The binder covers a largely helical face of its target, a NIPSNAP domain-containing protein from Bacillales, where aromatic and aliphatic side chains lie among polar and charged ones. It is a nanobody of 114 residues, with the loops CDR1, CDR2 and CDR3 carried on a framework. All structures and binding outcomes here come from computational prediction, and none is measured.

Target sequence: MVYRVRTYEIIPDVLPQFNHFFHEYLLPNQIRFGAVLIGRWVNMGRTKITAIWKYESMDHLKQIEKSIKETSLHQIAQSYRKTIEPLFISTHEEYWNMTGSYNGEGDVK

Starting binder sequence: QVQLVESGGGLVQAGGSLRLSCAASGSPISGYFVGWYRQAPGKQRELVAAILIDGITIYADSVKGRFTLSRDNAKNTVYLQMNSLKPEDTAVYYCNVAGYAEYWGQGTQVTVSS

Modelled complex:
């Protein structure tokens, strides 16, 4: 299992538009191809968004990204992005391993 | 499952007009991304126009001001009004529905003669 941790630096005013873009344009493709969203959070100052995704492997992540780029929703999302203001100032991305098995991670009873 | 059936293609002289229709069955298309794509021979399929989830319509730069996309939710149908047609608009036009799944029509030929 590999975890993608991506952090966005944002201006607070764009948060509703970024959430709309994420939920309507990005999330459906990720779920369609098997990515699992662990969570997506905003800090109290509304200047940062952090999202954590779970993948089976780096190869699984690469396969998902390739599949997404071939979809009509991806093309629509790119066209839509050209019509709106920038949603973030900067991004940072890291790939992490979980340090063990914890209650609530993939454990549904 | 969603099935999409395009109609309204044909041969038209430059400067003329055509109206394409896409009738959907199986599920309502309201609340989905719905659009038209086209593919000319030897070229990649390109987005022409789409209705976004929030109801905003987007157009390719090459068709802005000439093409109008509309939706009739009661008939579960999407229309593309194409005015001031140019030979460069010659292509197969495809209807598309996008979201958590993706559906395509069979395509309808539009040919614009000089």
């Amino acid at each position: 299992m590999v975890y993608r941790v991506r952090t966005y630096e944002i201006i607070p005013d764009v948060l509703p538009q970024f959430n709309h873009f994420f939920h309507e344009y990005l999330l459906p493709n990720q779920i369609r191809f098997g990515a699992v969203l662990i969570g997506r959070w905003v800090n109290m100052g509304r200047t940062k968004i952090t999202a954590i995704w779970k993948y089976e492997s780096m190869d699984h992540l690469k396969q998902i990204e390739k599949s997404i780029k071939e979809t009509s929703l991806h093309q629509i999302a790119q066209s839509y992005r050209k019509t709106i203001e920038p949603l973030f100032i900067s991004t940072h991305e890291e790939y992490w391993n979980m340090t063990g098995s914890y209650n609530g991670e993939g454990d549904v009873k | 499952q969603v099935q999409l059936v395009e109609s309204g293609g044909g041969l038209v002289q430059a400067g003329g007009s055509l109206r394409l229709s896409c009738a959907a069955s199986g599920s309502p298309i309201s609340g989905y991304f719905v659009g038209w794509y086209r593919q000319a021979p030897g070229k990649q399929r390109e987005l022409v126009a789409a209705i976004l989830i929030d109801g905003i319509t987007i157009y390719a730069d090459s068709v802005k001001g000439r093409f109008t996309l509309s939706r009739d939710n009661a008939k579960n149908t999407v229309y593309l009004q194409m005015n001031s047609l140019k030979p460069e608009d010659t292509a197969v036009y495809y209807c598309n529905v996008a979201g958590y799944a993706e559906y395509w029509g069979q395509g309808t030929q539009v040919t614009v003669s000089s």

Residues are numbered sequentially along each chain, without an antibody numbering scheme. Each trial mutates the working design, meaning the best binder so far, and is compared with it.

## Trial 1: position 52

What does L52A do to the binder's predicted affinity for the target?

Result: It raises it. Leu52 in CDR2 packs against the target's Tyr25 and Tyr80, whereas alanine only grazes Tyr25. Its neighbours gain, however: the binder's Asp54 hydrogen-bonds to the target's His20, and Ile56 and Ile58 reach Tyr80. Removing bulk probably lets the loop settle closer. L52A enters the working design.

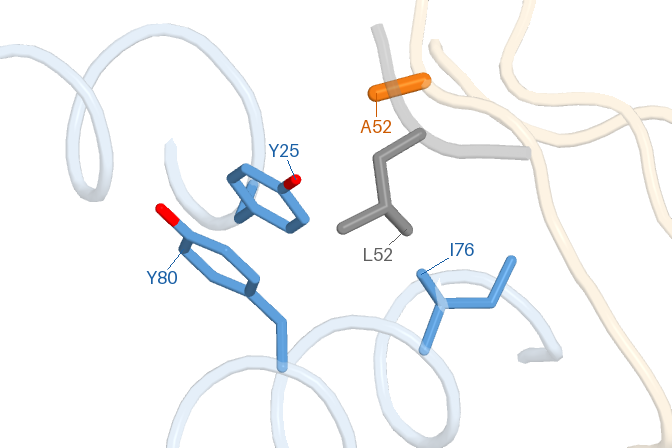
L52A, with the old side chain in gray, the new one in orange and the target's Tyr25, Ile76 and Tyr80 in blue. The close-ups each come from a single predicted structure, whose polar contacts are dashed; the text follows the consensus of the predictions, so the two can differ.

## Trial 2: positions 33 and 99

How does the variant with F33W and G99R stack up against the working design?

Result: Far behind it on predicted binding. Phe33 in CDR1 lies against the target's Glu24, Tyr25, Leu73 and Ile76. Tryptophan trades the Glu24 packing for a backbone hydrogen bond. In CDR3, where glycine makes little contact, Arg99 forms a salt bridge with Glu24 and rests on the target's Pro28, while the binder's Ala98 loses Leu73. These contacts do not explain so large a drop, and neither mutation is kept.

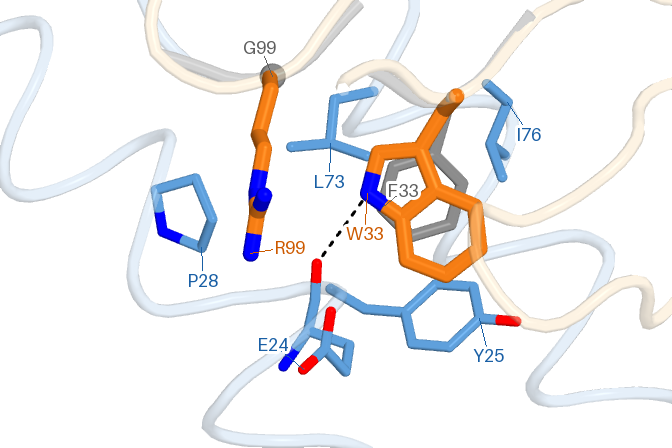
F33W and G99R with the target's Glu24, Tyr25, Pro28, Leu73 and Ile76.

## Trial 3: position 33

Is F33W alone predicted to be beneficial, detrimental or neutral?

Result: Strongly detrimental. Tryptophan keeps phenylalanine's contacts with the target's Tyr25, Leu73 and Ile76 but loses Glu24. Its double ring may be too large for the site. It could account for the previous drop by itself, leaving the effect of Arg99 unknown. Phe33 stays.

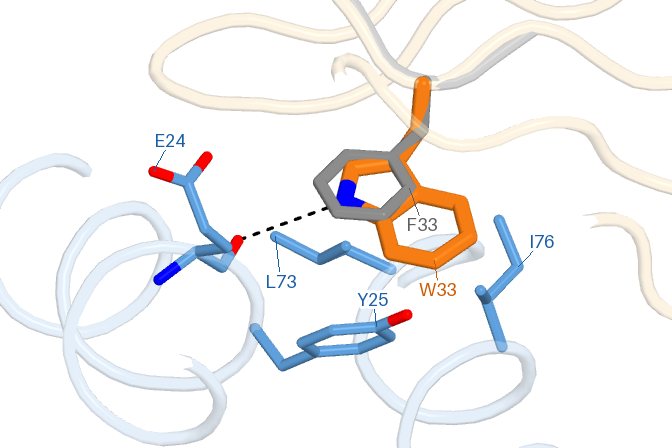
F33W with the target's Glu24, Tyr25, Leu73 and Ile76.

## Trial 4: position 33

Can F33Y be made without losing predicted binding?

Result: No, binding likely drops. Tyrosine retains all of phenylalanine's packing and adds a hydrogen bond to the backbone of the target's Glu24, so the contacts give no obvious reason. Perhaps the hydroxyl makes the ring too long to sit comfortably. Phe33 stays.

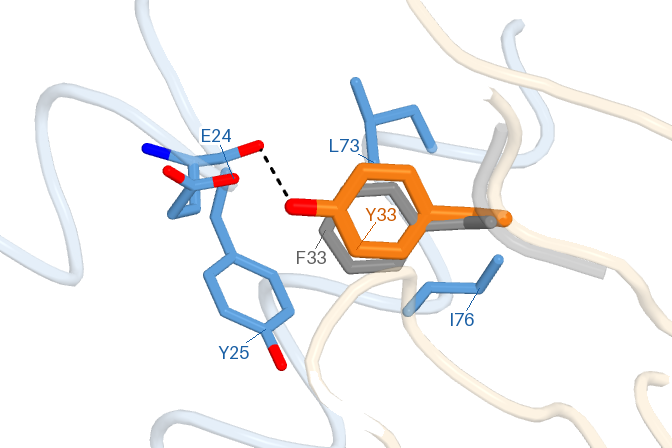
F33Y with the target's Glu24, Tyr25, Leu73 and Ile76.

## Trial 5: position 99

What does G99L do to predicted affinity?

Result: It raises it. Gly99 only skims the target's Pro28, Asn29, Arg32 and Leu73, while leucine packs against Pro28, whose nonpolar ring is a plausible partner. The binder's Ala98 loses Leu73, but Ala52 and Asp54 engage the target's Tyr25, and Glu102 packs along its Arg32. G99L is carried forward.

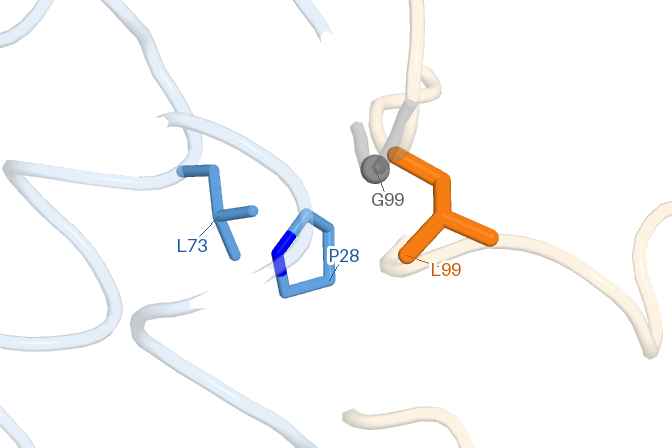
G99L with the target's Pro28 and Leu73.

## Trial 6: position 58

Where does the I58M variant stand against the working design on predicted binding?

Result: Roughly level. Ile58 in CDR2 rests on the target's Ser79 and Tyr80, and methionine also reaches Ile76. The binder's Tyr37 gains a hydrogen bond to the target's Ser72, but Glu102 loses one there, and Asp54 loses its Tyr25 bond and His20 packing. The changes seem to cancel, and Ile58 stays.

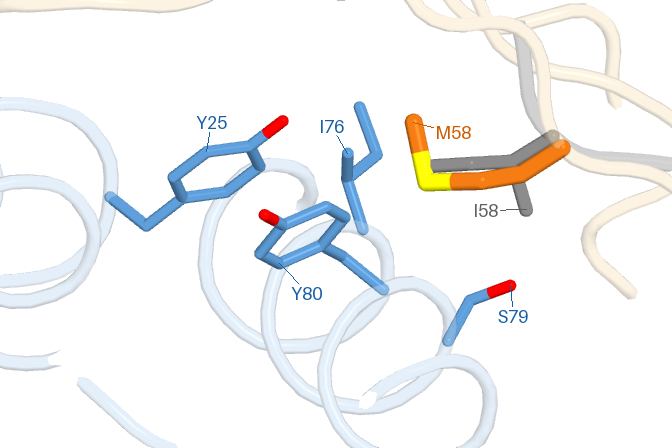
I58M with the target's Tyr25, Ile76, Ser79 and Tyr80.

## Trial 7: positions 96 and 100

Which label fits N96D with Y100A: beneficial, detrimental or neutral?

Result: Strongly detrimental, by prediction. In CDR3, Asn96 hydrogen-bonds to the target's Ser72, and Tyr100 covers its Pro28 and Ile31. The variant cannot be placed reliably on the target, so its contacts are unknown. Either the new charge or the missing ring could be responsible. Both mutations are dropped.

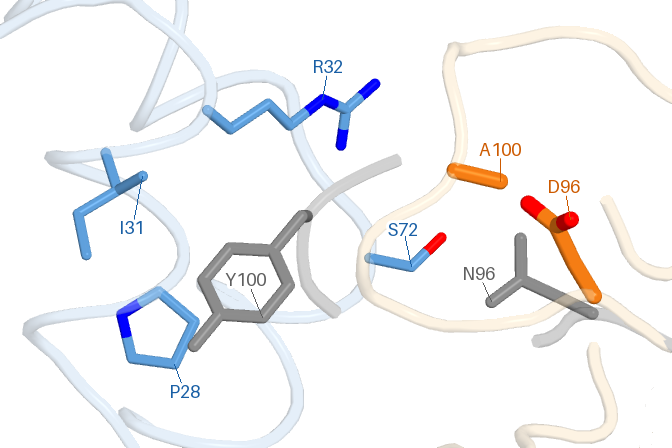
N96D and Y100A, laid onto the earlier design's pose, with the target's Pro28, Ile31, Arg32 and Ser72.

## Trial 8: position 56

Is I56V safe to make as far as binding goes?

Result: Yes, predicted binding holds steady. Valine, like isoleucine, touches the target's Tyr80 from CDR2, so the extra carbon appears dispensable. The binder's Asp54 loses its hydrogen bond to the target's Tyr25 at no evident cost. With nothing gained, Ile56 stays.

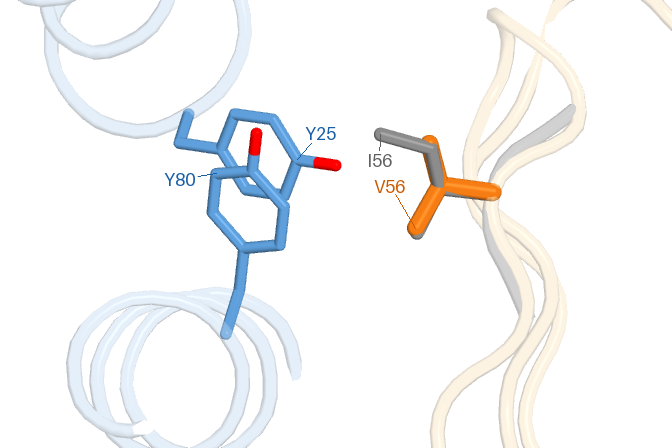
I56V with the target's Tyr25 and Tyr80.

## Trial 9: position 99

How does L99M affect predicted affinity?

Result: It lowers it sharply. Leu99 sits on the target's Pro28, but the methionine variant has no dependable binding geometry. Both side chains are hydrophobic, so shape or flexibility may matter here, though no contacts are available to confirm it. Leu99 stays.

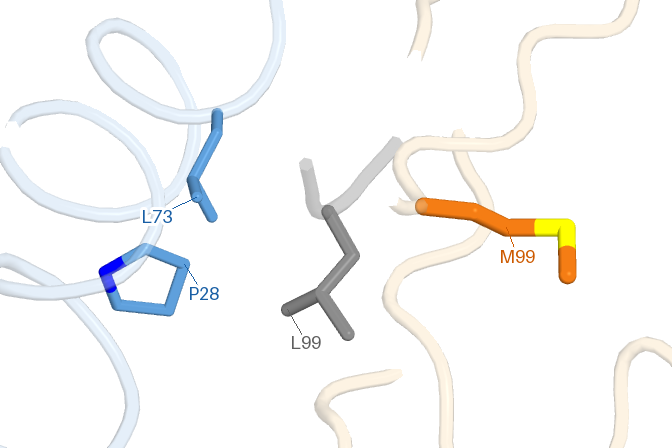
L99M, laid onto the earlier design's pose, with the target's Pro28 and Leu73.

## Trial 10: positions 33 and 54

How does the variant with F33R and D54A compare with the working design?

Result: It falls far behind in predicted binding, and its placement is uncertain. Arginine puts a flexible, charged chain where Phe33 meets the target's Tyr25, Leu73 and Ile76. Alanine cannot make Asp54's hydrogen bonds to the target's His20 and Tyr25. Either change could be costly, and neither is kept.

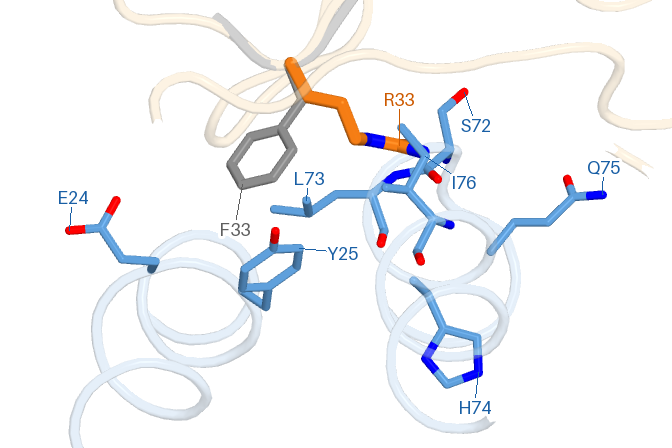
F33R, laid onto the earlier design's pose, with target residues including Glu24, Tyr25, Leu73 and Ile76.

## Trial 11: position 54

Is D54L expected to be beneficial, detrimental or neutral?

Result: Strongly detrimental. Leucine resembles aspartate in shape but cannot accept hydrogen bonds from the target's His20 and Tyr25, and no convincing complex emerges. Since the Tyr25 bond is lost harmlessly in trial 8, the His20 bond, or polarity at this CDR2 position generally, is the likelier requirement. Asp54 stays.

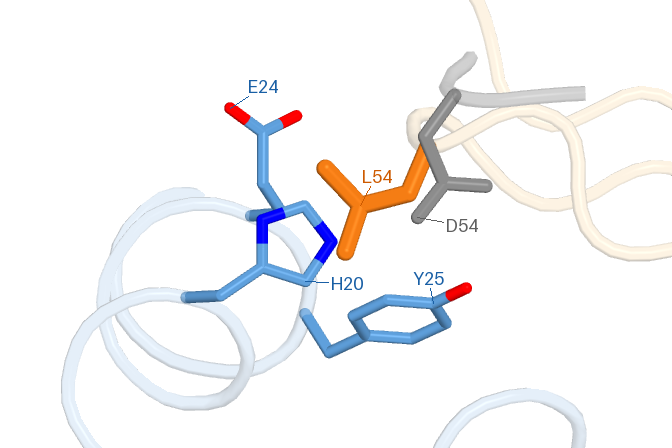
D54L, laid onto the earlier design's pose, with the target's His20, Glu24 and Tyr25.

## Trial 12: position 58

Can I58Y be introduced without sacrificing binding?

Result: No, predicted binding drops steeply. Isoleucine fits against the target's Ser79 and Tyr80, whereas the tyrosine variant finds no reliable pose. As methionine is tolerated, this spot probably accepts aliphatic chains more readily than a large, rigid ring. Ile58 stays.

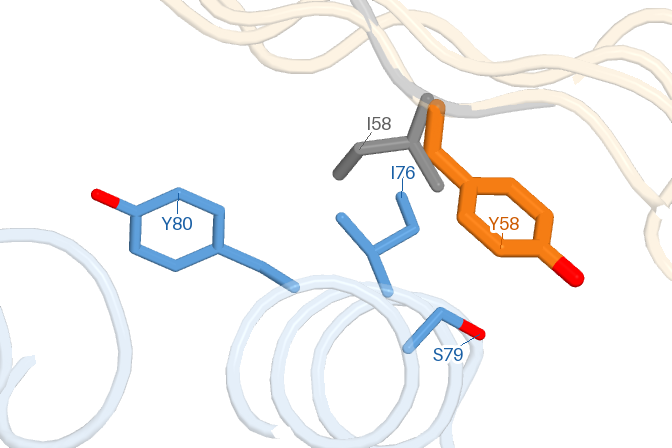
I58Y, laid onto the earlier design's pose, with the target's Ile76, Ser79 and Tyr80.

## Trial 13: position 33

What does F33S do to computed affinity?

Result: It lowers it greatly, leaving the binding mode unresolved. Serine is probably too small to replace the ring's packing against the target's Glu24, Tyr25, Leu73 and Ile76. Shrinking this side chain so far is evidently no better than enlarging it. Phe33 stays.

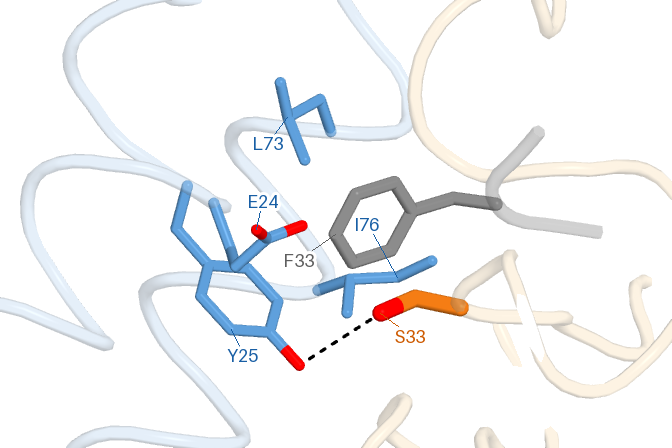
F33S with the target's Glu24, Tyr25, Leu73 and Ile76.

## Trial 14: positions 53 and 58

How does the variant with I53R and I58L stack up against the working design?

Result: Ahead of it on predicted binding. Ile53 in CDR2 has no lasting contact with the target, but arginine forms a salt bridge with its Glu24. Leu58 keeps isoleucine's packing on the target's Ser79 and Tyr80. The new charge pair is a plausible source of the gain, although neither mutation is tested alone. Both are carried forward.

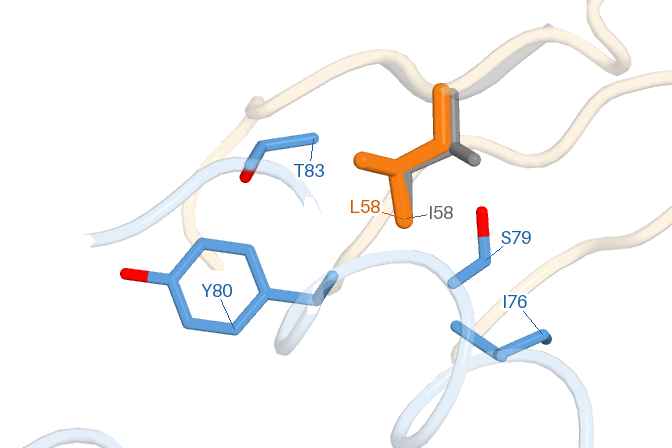
I58L with the target's Ile76, Ser79, Tyr80 and Thr83.

## Trial 15: positions 33 and 99

Are F33H and L99F together beneficial, detrimental or neutral?

Result: Beneficial, by prediction. His33 gives up phenylalanine's contact with the target's Ile76, but still packs against Glu24, Tyr25 and Leu73, and hydrogen-bonds to both the backbone and side chain of Glu24. Phe99 keeps leucine's contact with the target's Pro28 and adds Glu24. The binder's Ala98 regains Leu73, while Leu47, Ala52 and Asp54 lose some packing.

A compact polar ring and a broad nonpolar one may complement each other around Glu24, but the credit cannot be divided. Both join the working design.

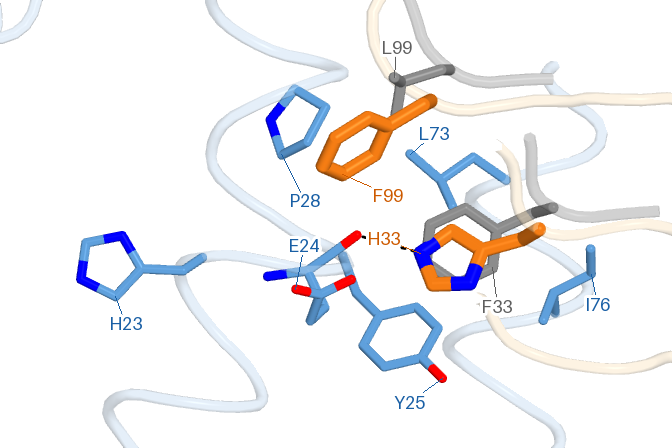
F33H and L99F with target residues including Glu24, Tyr25, Pro28, Leu73 and Ile76.

## Trial 16: positions 58 and 100

Can L58D and Y100S be made together without losing binding?

Result: No, predicted binding falls heavily, and the complex cannot be modelled with confidence. Aspartate brings a charge to where Leu58 meets the target's Ser79 and Tyr80. Serine removes the Tyr100 ring from the target's Pro28 and Ile31. Either loss of nonpolar surface could explain the drop, and both mutations are discarded.

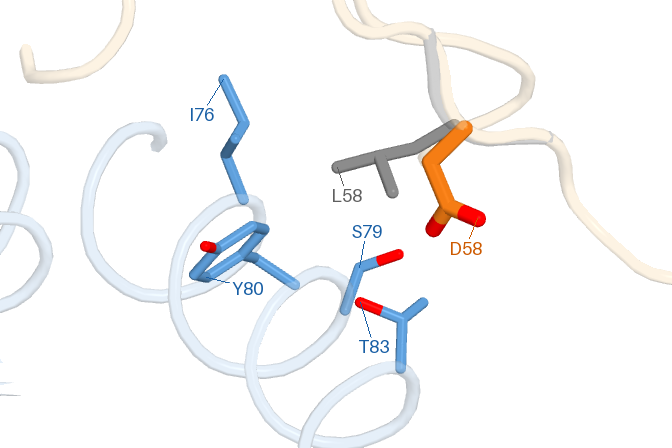
L58D, laid onto the earlier design's pose, with the target's Ile76, Ser79, Tyr80 and Thr83.

## Trial 17: positions 99 and 102

What do F99V and E102Q do to predicted affinity?

Result: They lower it sharply, and no trustworthy pose remains. Valine has less reach than Phe99, which spans the target's Glu24 and Pro28. Glu102 in CDR3 hydrogen-bonds to the target's Ser72 and forms a salt bridge with its Arg32, which neutral glutamine cannot do. The two effects are inseparable here, and neither mutation is kept.

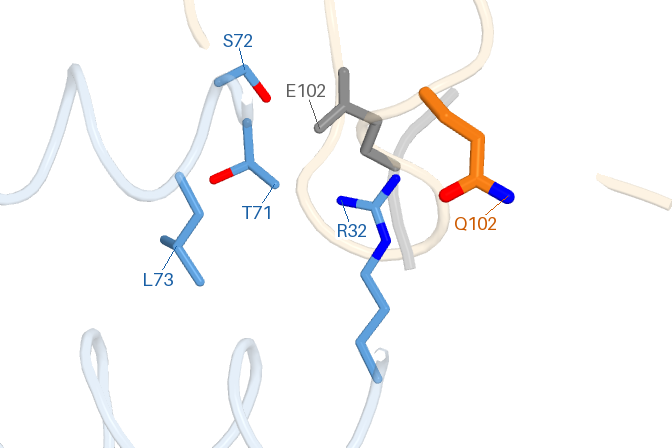
E102Q, laid onto the earlier design's pose, with the target's Arg32, Thr71, Ser72 and Leu73.

## Trial 18: positions 54 and 102

Where does the variant with D54E and E102D stand against the working design?

Result: Behind it on predicted binding. Asp102 preserves glutamate's contacts with the target's Arg32 and Ser72. Glu54 keeps aspartate's hydrogen bond to the target's His20 and adds one to Tyr25, but brings its negative charge close to the target's Glu24. Repulsion may outweigh the new bond, though a cost from shortening residue 102 cannot be excluded. Both are dropped.

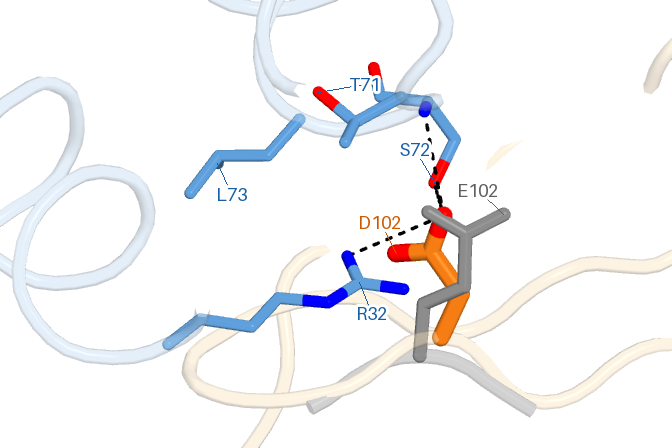
E102D with the target's Arg32, Thr71, Ser72 and Leu73.

## Trial 19: position 33

Which label suits H33S: beneficial, detrimental or neutral?

Result: Strongly detrimental in the prediction, with no well-defined complex. His33 both hydrogen-bonds to the target's Glu24 and packs against its Tyr25 and Leu73. Serine is also polar but lacks the ring, so polarity alone appears insufficient. His33 stays.

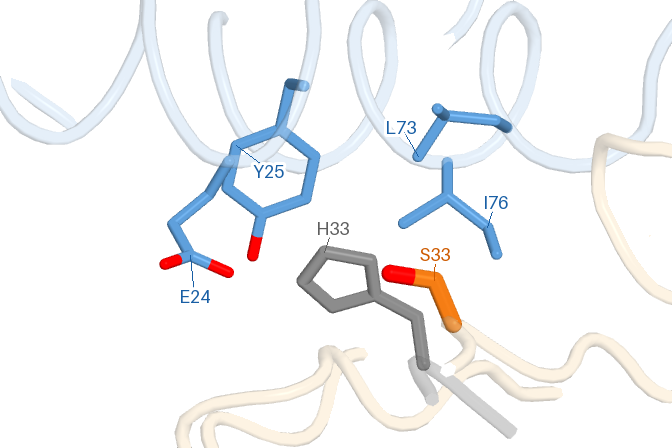
H33S with the target's Glu24, Tyr25, Leu73 and Ile76.

## The overall best design

The best design is the one from trial 15, which differs from the start by F33H, L52A, I53R, I58L and G99F. It is predicted to bind far better than the starting nanobody, and its interface is modelled with confidence.

Final binder sequence: QVQLVESGGGLVQAGGSLRLSCAASGSPISGYHVGWYRQAPGKQRELVAAIARDGITLYADSVKGRFTLSRDNAKNTVYLQMNSLKPEDTAVYYCNVAFYAEYWGQGTQVTVSS

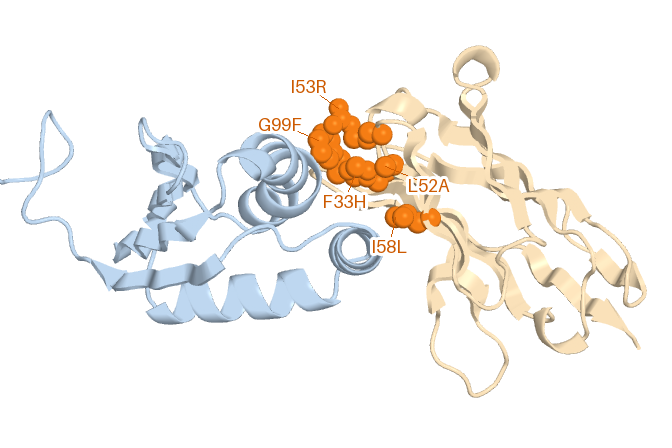
The whole final complex, with the target in pale blue, the binder in pale orange and the side chains that differ from the start as orange spheres.

## What this target wants from a binder

Around the target's Glu24, Tyr25 and Leu73, the predictions favor a compact ring at binder position 33: phenylalanine, or histidine alongside Phe99. Larger rings and serine fare worse. In CDR2 they favor a small residue at 52, aspartate at 54 facing the target's His20, and aliphatic chains at 56 and 58 near its Tyr80. Arg53, introduced together with Leu58, supplies a positive partner for Glu24. Leucine at 54 and tyrosine at 58 are best avoided, as, more tentatively, is a negative charge near Glu24.

In CDR3, the predictions favor leucine at 99, or phenylalanine with His33, against the target's Pro28, while methionine fares badly. They also support keeping Tyr100 over the target's Pro28 and Ile31, Asn96 at its Ser72, and Glu102 between its Arg32 and Ser72, although these are changed only in pairs of mutations. The framework's Tyr37 and Trp104 also meet Ser72 but are untested. Throughout, the predictions appear to favor side chains of fitting size and shape over those that merely add a hydrogen bond.